# Notebook: a 76-residue minibinder against an anti-sigma factor antagonist

The target was an anti-sigma factor antagonist from an unclassified member of the Acidobacteriota; the chain shown may be one domain of it. Every structure and every binding call below was computed, the calls resting on a score of the modelled interface, and nothing was measured.

Target sequence: MRLNSEIKDGIAIVTLSGKLVFDTAVILREEVRKRLDTGIKRFIFNLSGISYCDSAGCGELIDIFSAVGKVAGAVAFLKPTERVHGLWTRIRLTDIFKIFDTMEEAEAFFRH

Starting binder sequence: PESILEALIKLLRRLRREFREFVRENPDPDSEDYKEMKEAIRILRYMIRRFRRNNGGGGSKPSEEEEEELEEFFSV

Co-folded model of the target and the binder:
């Protein structure tokens, strides 16, 4: 798994590619910790490049979602693939995660 | 606003109820619907156990009743 991140208007936009699984989820956890340490509390995870997410990957996203929420931050998920979105629908993570089809919608989520 | 753990447990309870209703119709255990529901329950149980292990720092041990409920959830 590879990631790139940038800061735009106080939001960390983290773009991921590859697979989000047990061995690769630590890379995302470390990036989120780094951004939290610098005072960033708002995250957009662009998942358009993630081809596969297993249960360990889902567990890591839940851990991140919780950790960001504890500091009064928020997480938005952008463009999950059909395979990832299908998994999340079956396990009902779509009831918890804020999921958007466009960057504009994801950014608008934070404009309050 | 409920905690993430409470939200996950509510999702598991709902999914187990839906599965029990589905099973009463005597479905083919090899059907895709049956397999998908069992797998969804298994994944959600794993996520709850993982979350409690990684984030269960409340200092509170679940009651025996809560442990029995979770064991039933894991025995599906």
């Amino acid at each position: 798994m590879r990631l790139n991140s940038e800061i735009k208007d106080g939001i960390a936009i983290v773009t991921l590619s590859g697979k989000l699984v047990f061995d690769t989820a630590v890379i995302l956890r470390e990036e989120v910790r780094k951004r939290l340490d610098t005072g960033i509390k708002r995250f957009i995870f662009n998942l358009s490049g993630i081809s596969y997410c297993d249960s360990a990957g889902c567990g890591e996203l839940i851990d991140i979602f919780s950790a960001v929420g504890k500091v009064a931050g928020a997480v938005a998920f952008l463009k999950p693939t059909e395979r990832v979105h299908g998994l999340w629908t079956r396990i009902r993570l779509t009831d918890i995660f804020k999921i958007f089809d466009t960057m504009e919608e994801a950014e608008a989520f934070f404009r309050h | 606003p409920e905690s993430i753990l409470e939200a996950l447990i509510k999702l598991l309870r709902r999914l187990r109820r839906e599965f029990r209703e589905f099973v009463r119709e005597n479905p083919d255990p090899d059907s895709e619907d049956y397999k998908e529901m069992k797998e969804a329950i298994r994944i959600l149980r794993y996520m709850i156990r993982r979350f409690r292990r990684n984030n269960g720092g409340g200092g509170s041990k679940p009651s025996e009743e809560e442990e029995e409920e979770l064991e039933e959830f894991f025995s599906v």

The starting design laid two helices against the target. On helix 1, binder residues I4, A7, L8 and L11 faced a greasy patch made by the target's I62, F65 and I96. Further along, R14 sat between the target's R92 and D95, and E18 paired with R92. On helix 2, E36 lay against R90, A40 and I43 met I91, and Y46 covered S55 and A56. M47 reached C58, I62 and L93, while F51 lay on I62 and S66. R50 paired with E60 and D63, and N54 and N55 hydrogen-bonded to D63. This design was the first incumbent; each variant was built on the incumbent of its moment.

## 1. Positions 18 and 46

The edits were E to P at position 18 and Y to E at position 46. E18 had formed a salt bridge with the target's R92, and Y46 had covered S55 and A56.

Following these two edits, the binder was predicted to bind the target less tightly, and the incumbent stayed. Neither new residue was placed reliably, so no new contacts could be read. A likely reason is that proline fits poorly inside a helix, though the pair was not separated.

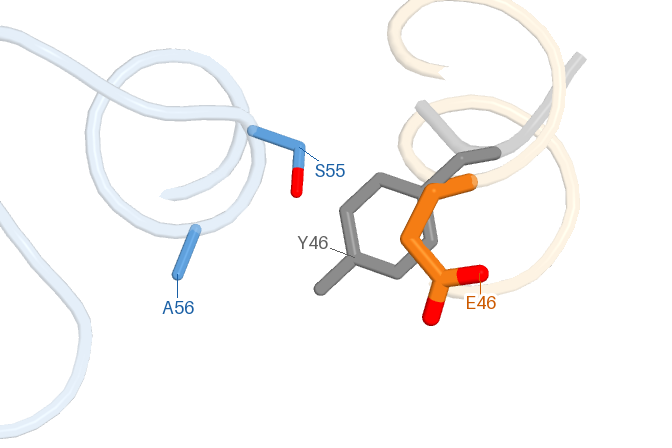
Close-up of the Y46E edit near the target's S55 and A56, with the old side chain gray, the new one orange and the target's residues blue. Dashes in these pictures mark polar contacts in a single prediction; a bond that most other predictions lack is treated as absent in the text.

## 2. Position 47

The edit was M to I at position 47, mid-helix 2, where M47 had touched the target's C58, I62 and L93.

With this edit, the complex was predicted to form more readily, and the variant became the incumbent. I47 kept C58 and I62, gave up L93 and added G59; on helix 1, L8 also reached I96. The compact, branched side chain probably suited the surface around small C58 and G59.

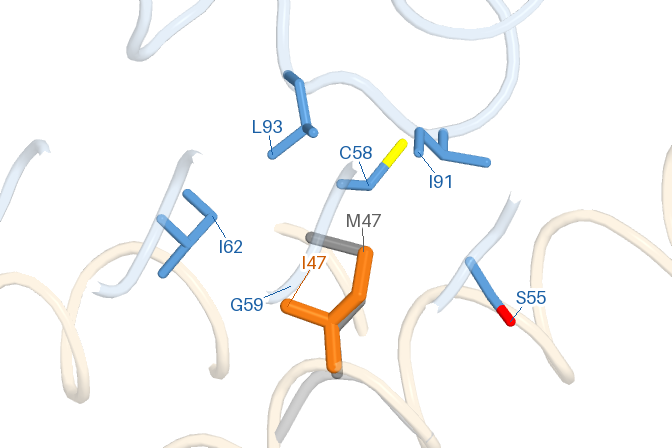
Close-up of the M47I edit, with the target's S55, C58, G59, I62, I91 and L93.

## 3. Position 51

The edit was F to Y at position 51, which adds a hydroxyl to the ring. F51 had rested on the target's I62 and S66.

Judged against the incumbent, F to Y at position 51 conferred no real change in predicted binding, and it was not carried forward. Y51 kept both contacts and gained a hydrogen bond to S66. The new bond may have done little more than repay the cost of taking a hydroxyl out of water.

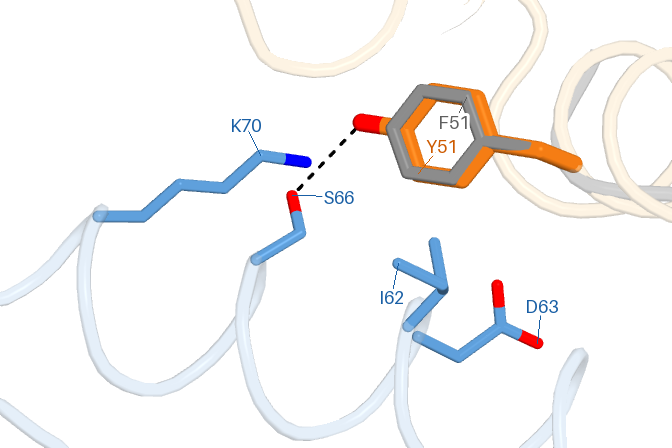
Close-up of the F51Y edit, with the target's I62, D63, S66 and K70.

## 4. Position 40

The edit was A to Y at position 40, on helix 2, where the small A40 had met the target's I91.

Following this edit, the binder was predicted to bind less tightly, and the incumbent stayed. Y40 did make more contacts of its own, lying on R90 and I91 and hydrogen-bonding to R90. Elsewhere, E36 came away from R90, I47 lost I62, and I4 exchanged I96 for S66, while R14 gained a contact with R92. The ring's bulk probably disturbed its neighbours more than its own contacts repaid.

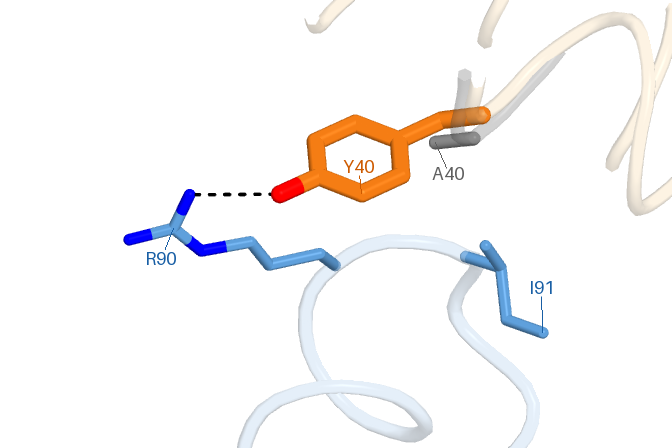
Close-up of the A40Y edit, with the target's R90 and I91.

## 5. Positions 7 and 14

The edits were A to Q at position 7 and R to E at position 14, both on helix 1. A7 had touched the target's I96. R14 had paired with D95 while sitting close to the like-charged R92.

With both edits in place, the complex was predicted to form more readily, and the variant became the incumbent. The contacts did not explain this. Q7 only grazed I96, E14 sat near the like-charged D95, and I4 again moved from I96 to S66. Relief from the R14–R92 repulsion may have contributed, but neither edit could be credited alone.

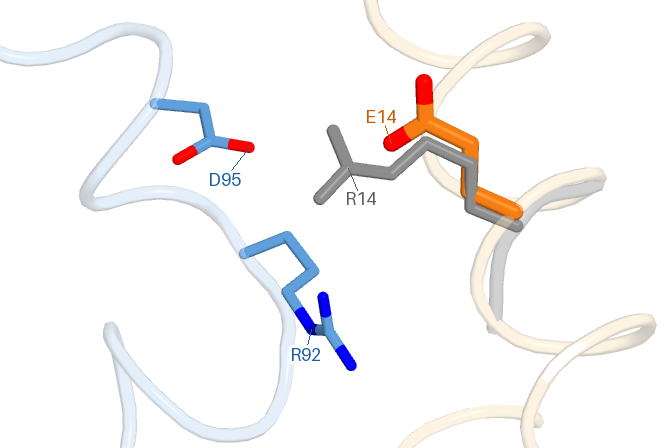
Close-up of the R14E edit, with the target's R92 and D95.

## 6. Positions 47 and 50

The edits were I to Q at position 47 and R to K at position 50. I47 had nestled against the target's C58, G59 and I62. R50 had paired with E60 and D63, and its side chain had hydrogen-bonded to the backbone of G59.

Judged against the incumbent, the pair conferred much weaker predicted binding and was dropped. Neither new side chain had a trustworthy position. Glutamine's polar end probably suited the greasy spot at 47 badly; how much the lysine mattered was left open.

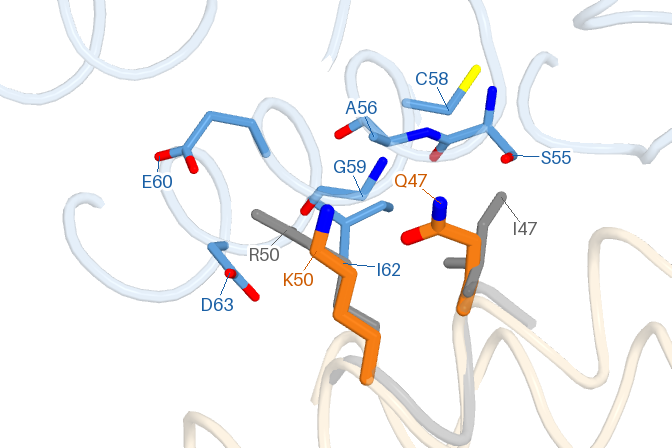
Close-up of the I47Q and R50K edits, the variant laid onto the earlier design's pose, with the target's S55, A56, C58, G59, E60, I62 and D63.

## 7. Positions 36 and 50

The edits were E to L at position 36 and R to Q at position 50. E36 had formed a salt bridge with the target's R90, and R50 had its pairs with E60 and D63.

Following these edits, the binder was predicted to bind less tightly, and the incumbent stayed. L36 still lay against R90, but without a charge to offer. Q50 held nothing on the target consistently, and Y46 lost A56. The missing charge pairs are the likely cause, with the two edits' shares unknown.

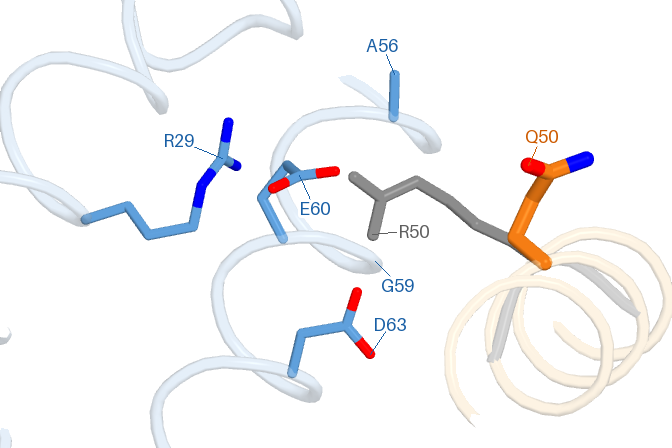
Close-up of the R50Q edit, with the target's R29, A56, G59, E60 and D63.

## 8. Positions 46 and 55

The edits were Y to T at position 46 and N to V at position 55. Y46 had covered the target's S55 and A56; N55, near the end of helix 2, had only brushed D63 and K70.

With these edits, the complex was predicted to form far less readily, and the variant was set aside. T46 just skimmed S55, and V55 had no lasting contact. F51 picked up D63, but I47 lost G59 and R50 lost its packing on E60. Threonine was probably too small to fill the tyrosine's place.

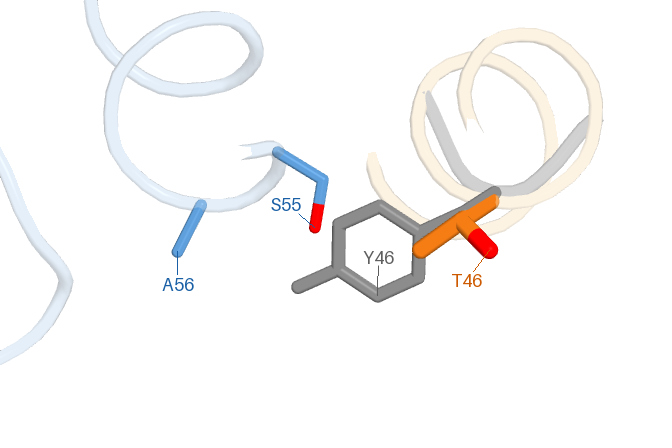
Close-up of the Y46T edit, with the target's S55 and A56.

## 9. Position 7

The edit was Q to K at position 7, where Q7 had lightly touched the target's I96.

Judged against the incumbent, Q to K at position 7 conferred no real change in predicted binding, and glutamine was kept. K7 made the same faint contact with I96. The site probably lies at the edge of the interface, where either polar side chain can stay in water.

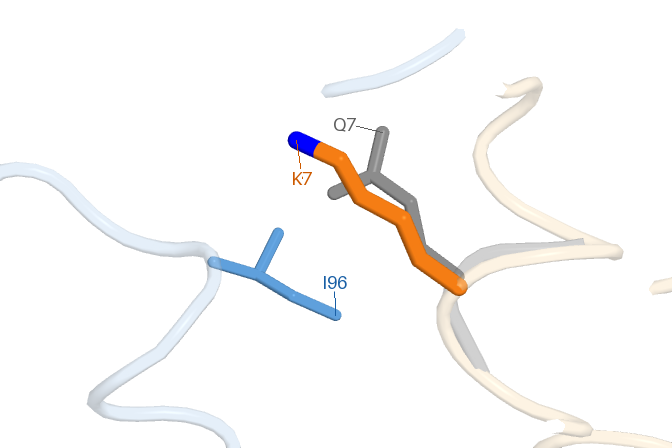
Close-up of the Q7K edit, with the target's I96.

## 10. Positions 7 and 36

The edits were Q to W at position 7 and E to Y at position 36. Q7 had grazed the target's I96, and E36 had held its salt bridge with R90.

Following these edits, the binder was predicted to bind far less tightly, and the incumbent stayed. Neither aromatic side chain was placed dependably, so the contacts gave no explanation. Tyrosine could not replace glutamate's charge opposite R90, which may be part of the answer.

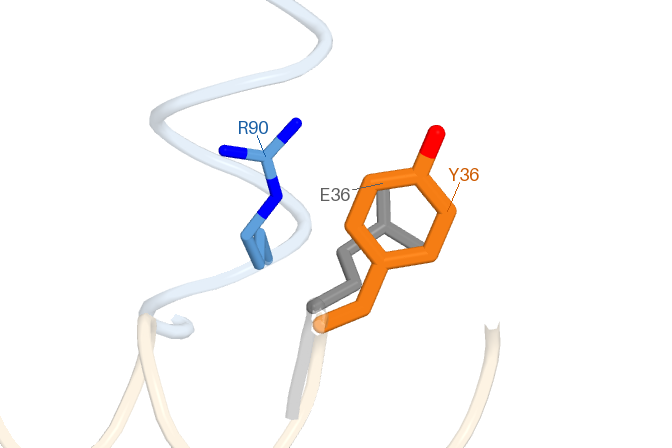
Close-up of the E36Y edit, with the target's R90.

## 11. Positions 7 and 18

The edits were Q to L at position 7 and E to L at position 18. Q7 had its slight touch on the target's I96, and E18 its salt bridge with R92.

With these edits, the complex was predicted to form less readily, and the variant was not kept. L7 gained nothing over Q7, and L18 only skimmed R92. E14 no longer sat near D95. Losing the charge pair with R92 is the likelier cause, though the edits were never split.

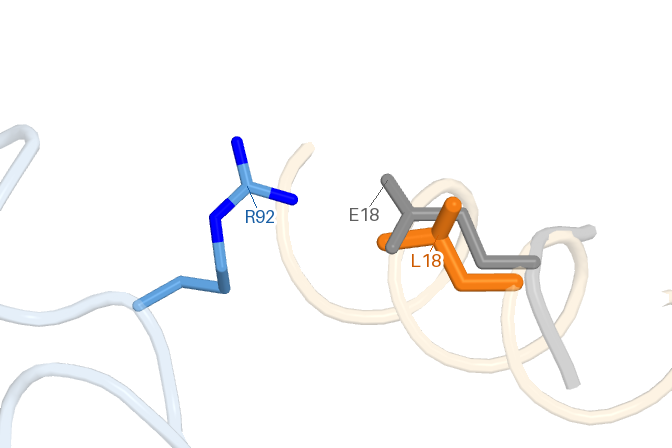
Close-up of the E18L edit, with the target's R92.

## 12. Positions 7 and 15

The edits were Q to T at position 7 and L to T at position 15. Q7 had grazed the target's I96, and L15 had lain along R92.

Judged against the incumbent, the pair conferred diminished predicted binding and was dropped. T7 settled more firmly on I96, and T15 hydrogen-bonded to R92. L44 also gained I91, and N55 a hydrogen bond to K70. Against that, L8 lost I96 and E36 lost its salt bridge with R90. The shorter threonine at 15 probably gave up useful greasy surface.

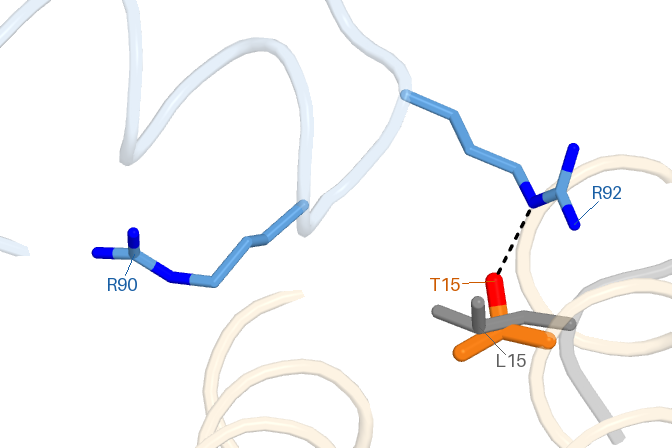
Close-up of the L15T edit, with the target's R90 and R92.

## 13. Positions 46 and 51

The edits were Y to I at position 46 and F to R at position 51. Y46 had covered the target's S55 and A56, and F51 had rested on I62 and S66.

Following these edits, the binder was predicted to bind far less tightly, and the incumbent stayed. R51 formed a salt bridge with D63 and a hydrogen bond to S66, but sat near the like-charged K70 and left I62. I46 scarcely met S55. I4 gained I96, while I47 and R50 both lost G59 and E36 lost its salt bridge. The new polar contacts probably did not make up for two lost aromatic rings.

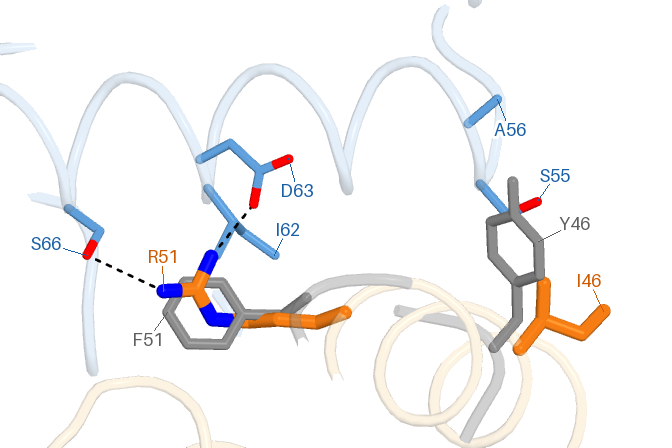
Close-up of the F51R and Y46I edits, with the target's S55, A56, I62, D63 and S66.

## 14. Positions 36 and 55

The edits were E to A at position 36 and N to R at position 55. E36 had paired with the target's R90; N55 had brushed D63 and K70.

With these edits, the complex was predicted to form less readily, and the variant was set aside. A36 reached nothing consistently, and R55 merely grazed K70, a like charge. The lost salt bridge at 36 probably contributed.

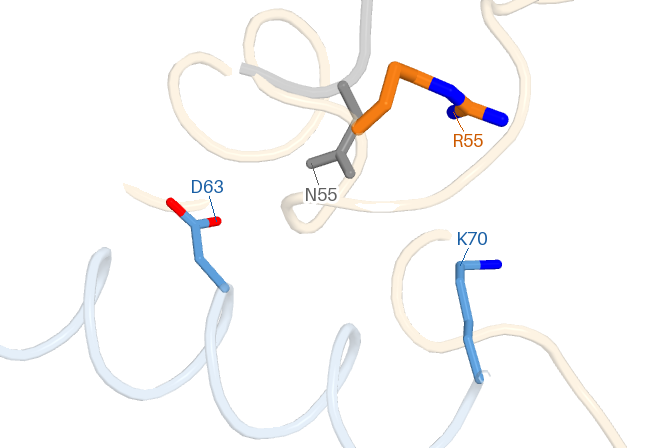
Close-up of the N55R edit, with the target's D63 and K70.

## 15. Positions 40 and 43

The edits were A to F at position 40 and I to Y at position 43. A40 now touched the target's R90, and I43 lay on S55 and I91.

Judged against the incumbent, the pair conferred much weaker predicted binding and was dropped. Neither ring had a reliable position. Two large side chains where smaller ones had fitted were probably too much to accommodate.

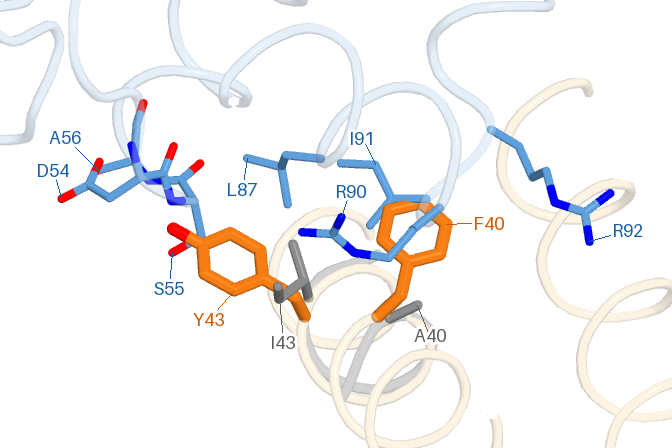
Close-up of the A40F and I43Y edits, the variant laid onto the earlier design's pose, with the target's D54, S55, A56, L87, R90, I91 and R92.

## 16. Positions 15 and 43

The edits were L to P at position 15 and I to V at position 43. L15 had lain on the target's R92, and I43 on S55 and I91.

Following these edits, the binder was predicted to bind far less tightly, and the incumbent stayed. P15 touched I91 and R92, and V43 kept S55 but exchanged I91 for L87. I4 swapped S66 for I62, E14 gained R92 and F51 gained D63, yet L8 lost both I62 and I96. Proline probably disturbed helix 1, though valine's share is unknown.

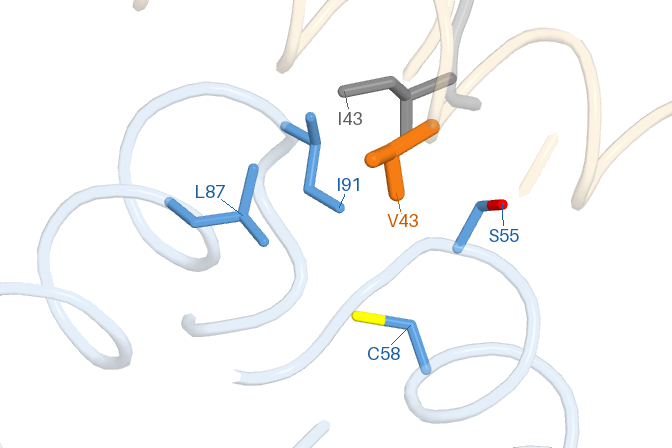
Close-up of the I43V edit, with the target's S55, C58, L87 and I91.

## 17. Position 73

The edit was F to L at position 73, in the third helix, where F73 had no lasting contact with the target.

With this edit, the complex was predicted to form about as readily, and phenylalanine was kept. L73 met nothing on the target either, which fits a position away from the interface.

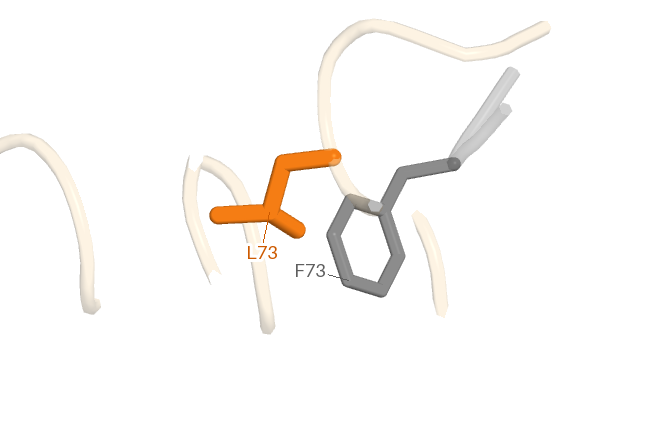
Close-up of the F73L edit, with no target residue close enough to be drawn.

## 18. Positions 4 and 40

The edits were I to L at position 4 and A to N at position 40. I4 had touched the target's F65 and S66, and A40 had touched R90.

Judged against the incumbent, the pair conferred improved predicted binding and became the new incumbent. L4 held F65 and S66 and also reached I96; N40 met I91 instead of R90. Leucine's extra greasy contact may have helped, but the gain belongs to the pair.

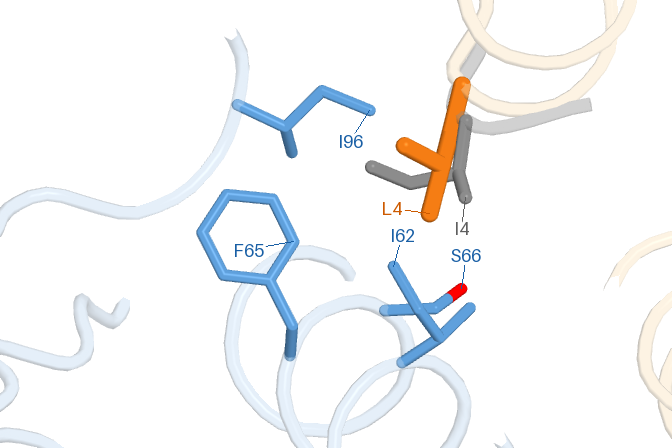
Close-up of the I4L edit, with the target's I62, F65, S66 and I96.

## 19. Positions 15 and 40

The edits were L to Y at position 15 and N to T at position 40. L15 had lain on the target's R92, and N40 had met I91.

Following these edits, the binder was predicted to bind far less tightly, and the incumbent stayed. Y15 left R92 and only brushed R90, while T40 touched both R90 and I91. L44 gained I91, but L11 lost D95 and I47 lost G59. The larger, more polar tyrosine probably fitted leucine's place poorly.

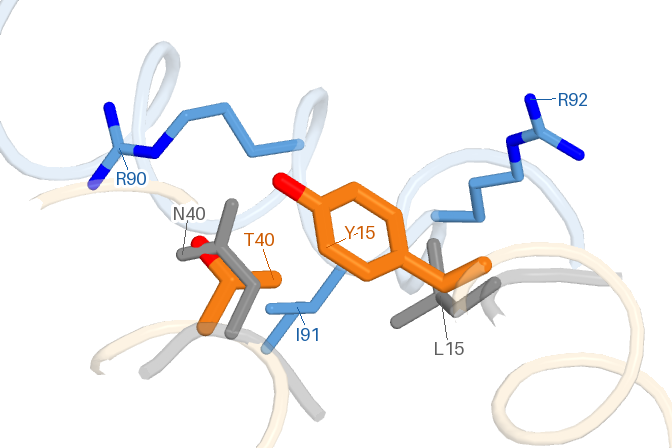
Close-up of the N40T and L15Y edits, with the target's R90, I91 and R92.

## The final design

The last incumbent, and the best design overall, carried I4L, A7Q, R14E, A40N and M47I. It was predicted to bind far more tightly than the starting design.

Final binder sequence: PESLLEQLIKLLRELRREFREFVRENPDPDSEDYKEMKENIRILRYIIRRFRRNNGGGGSKPSEEEEEELEEFFSV

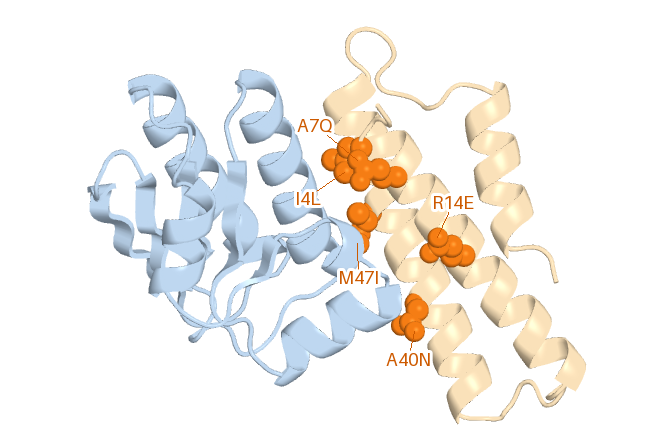
The whole final complex, target pale blue and binder pale orange, with the side chains that differ from the start shown as orange spheres.

## What this target wants from a binder

The predictions favored greasy side chains on the patch around the target's I62, F65 and I96. Leucines at 4, 8 and 11 served it from helix 1, and isoleucine at 47 from helix 2; the gain at 47 was tested alone. Position 51 took phenylalanine or tyrosine equally well. Tyrosine at 46, leucine at 15 and isoleucine at 43 outlasted every replacement, though always in paired tests.

Charge mattered around that patch. The models favored glutamates at 18 and 36, facing the target's R92 and R90, and arginine at 50, facing E60 and D63. Every replacement there lost ground, again only in pairs. Glutamate at 14 came in with a winning pair despite sitting near D95, so its own value is unsettled.

Position 40 favored something small: asparagine arrived in a winning pair, while tyrosine alone cost binding. Position 7 accepted glutamine or lysine, and 73 tolerated leucine. The things to avoid, as far as these predictions go, are proline within helix 1, bulky rings at 40, and trading the greasy or aromatic contacts of helix 2 for polar ones. A new contact was no guarantee of a gain: several losing variants made one while neighbouring contacts gave way.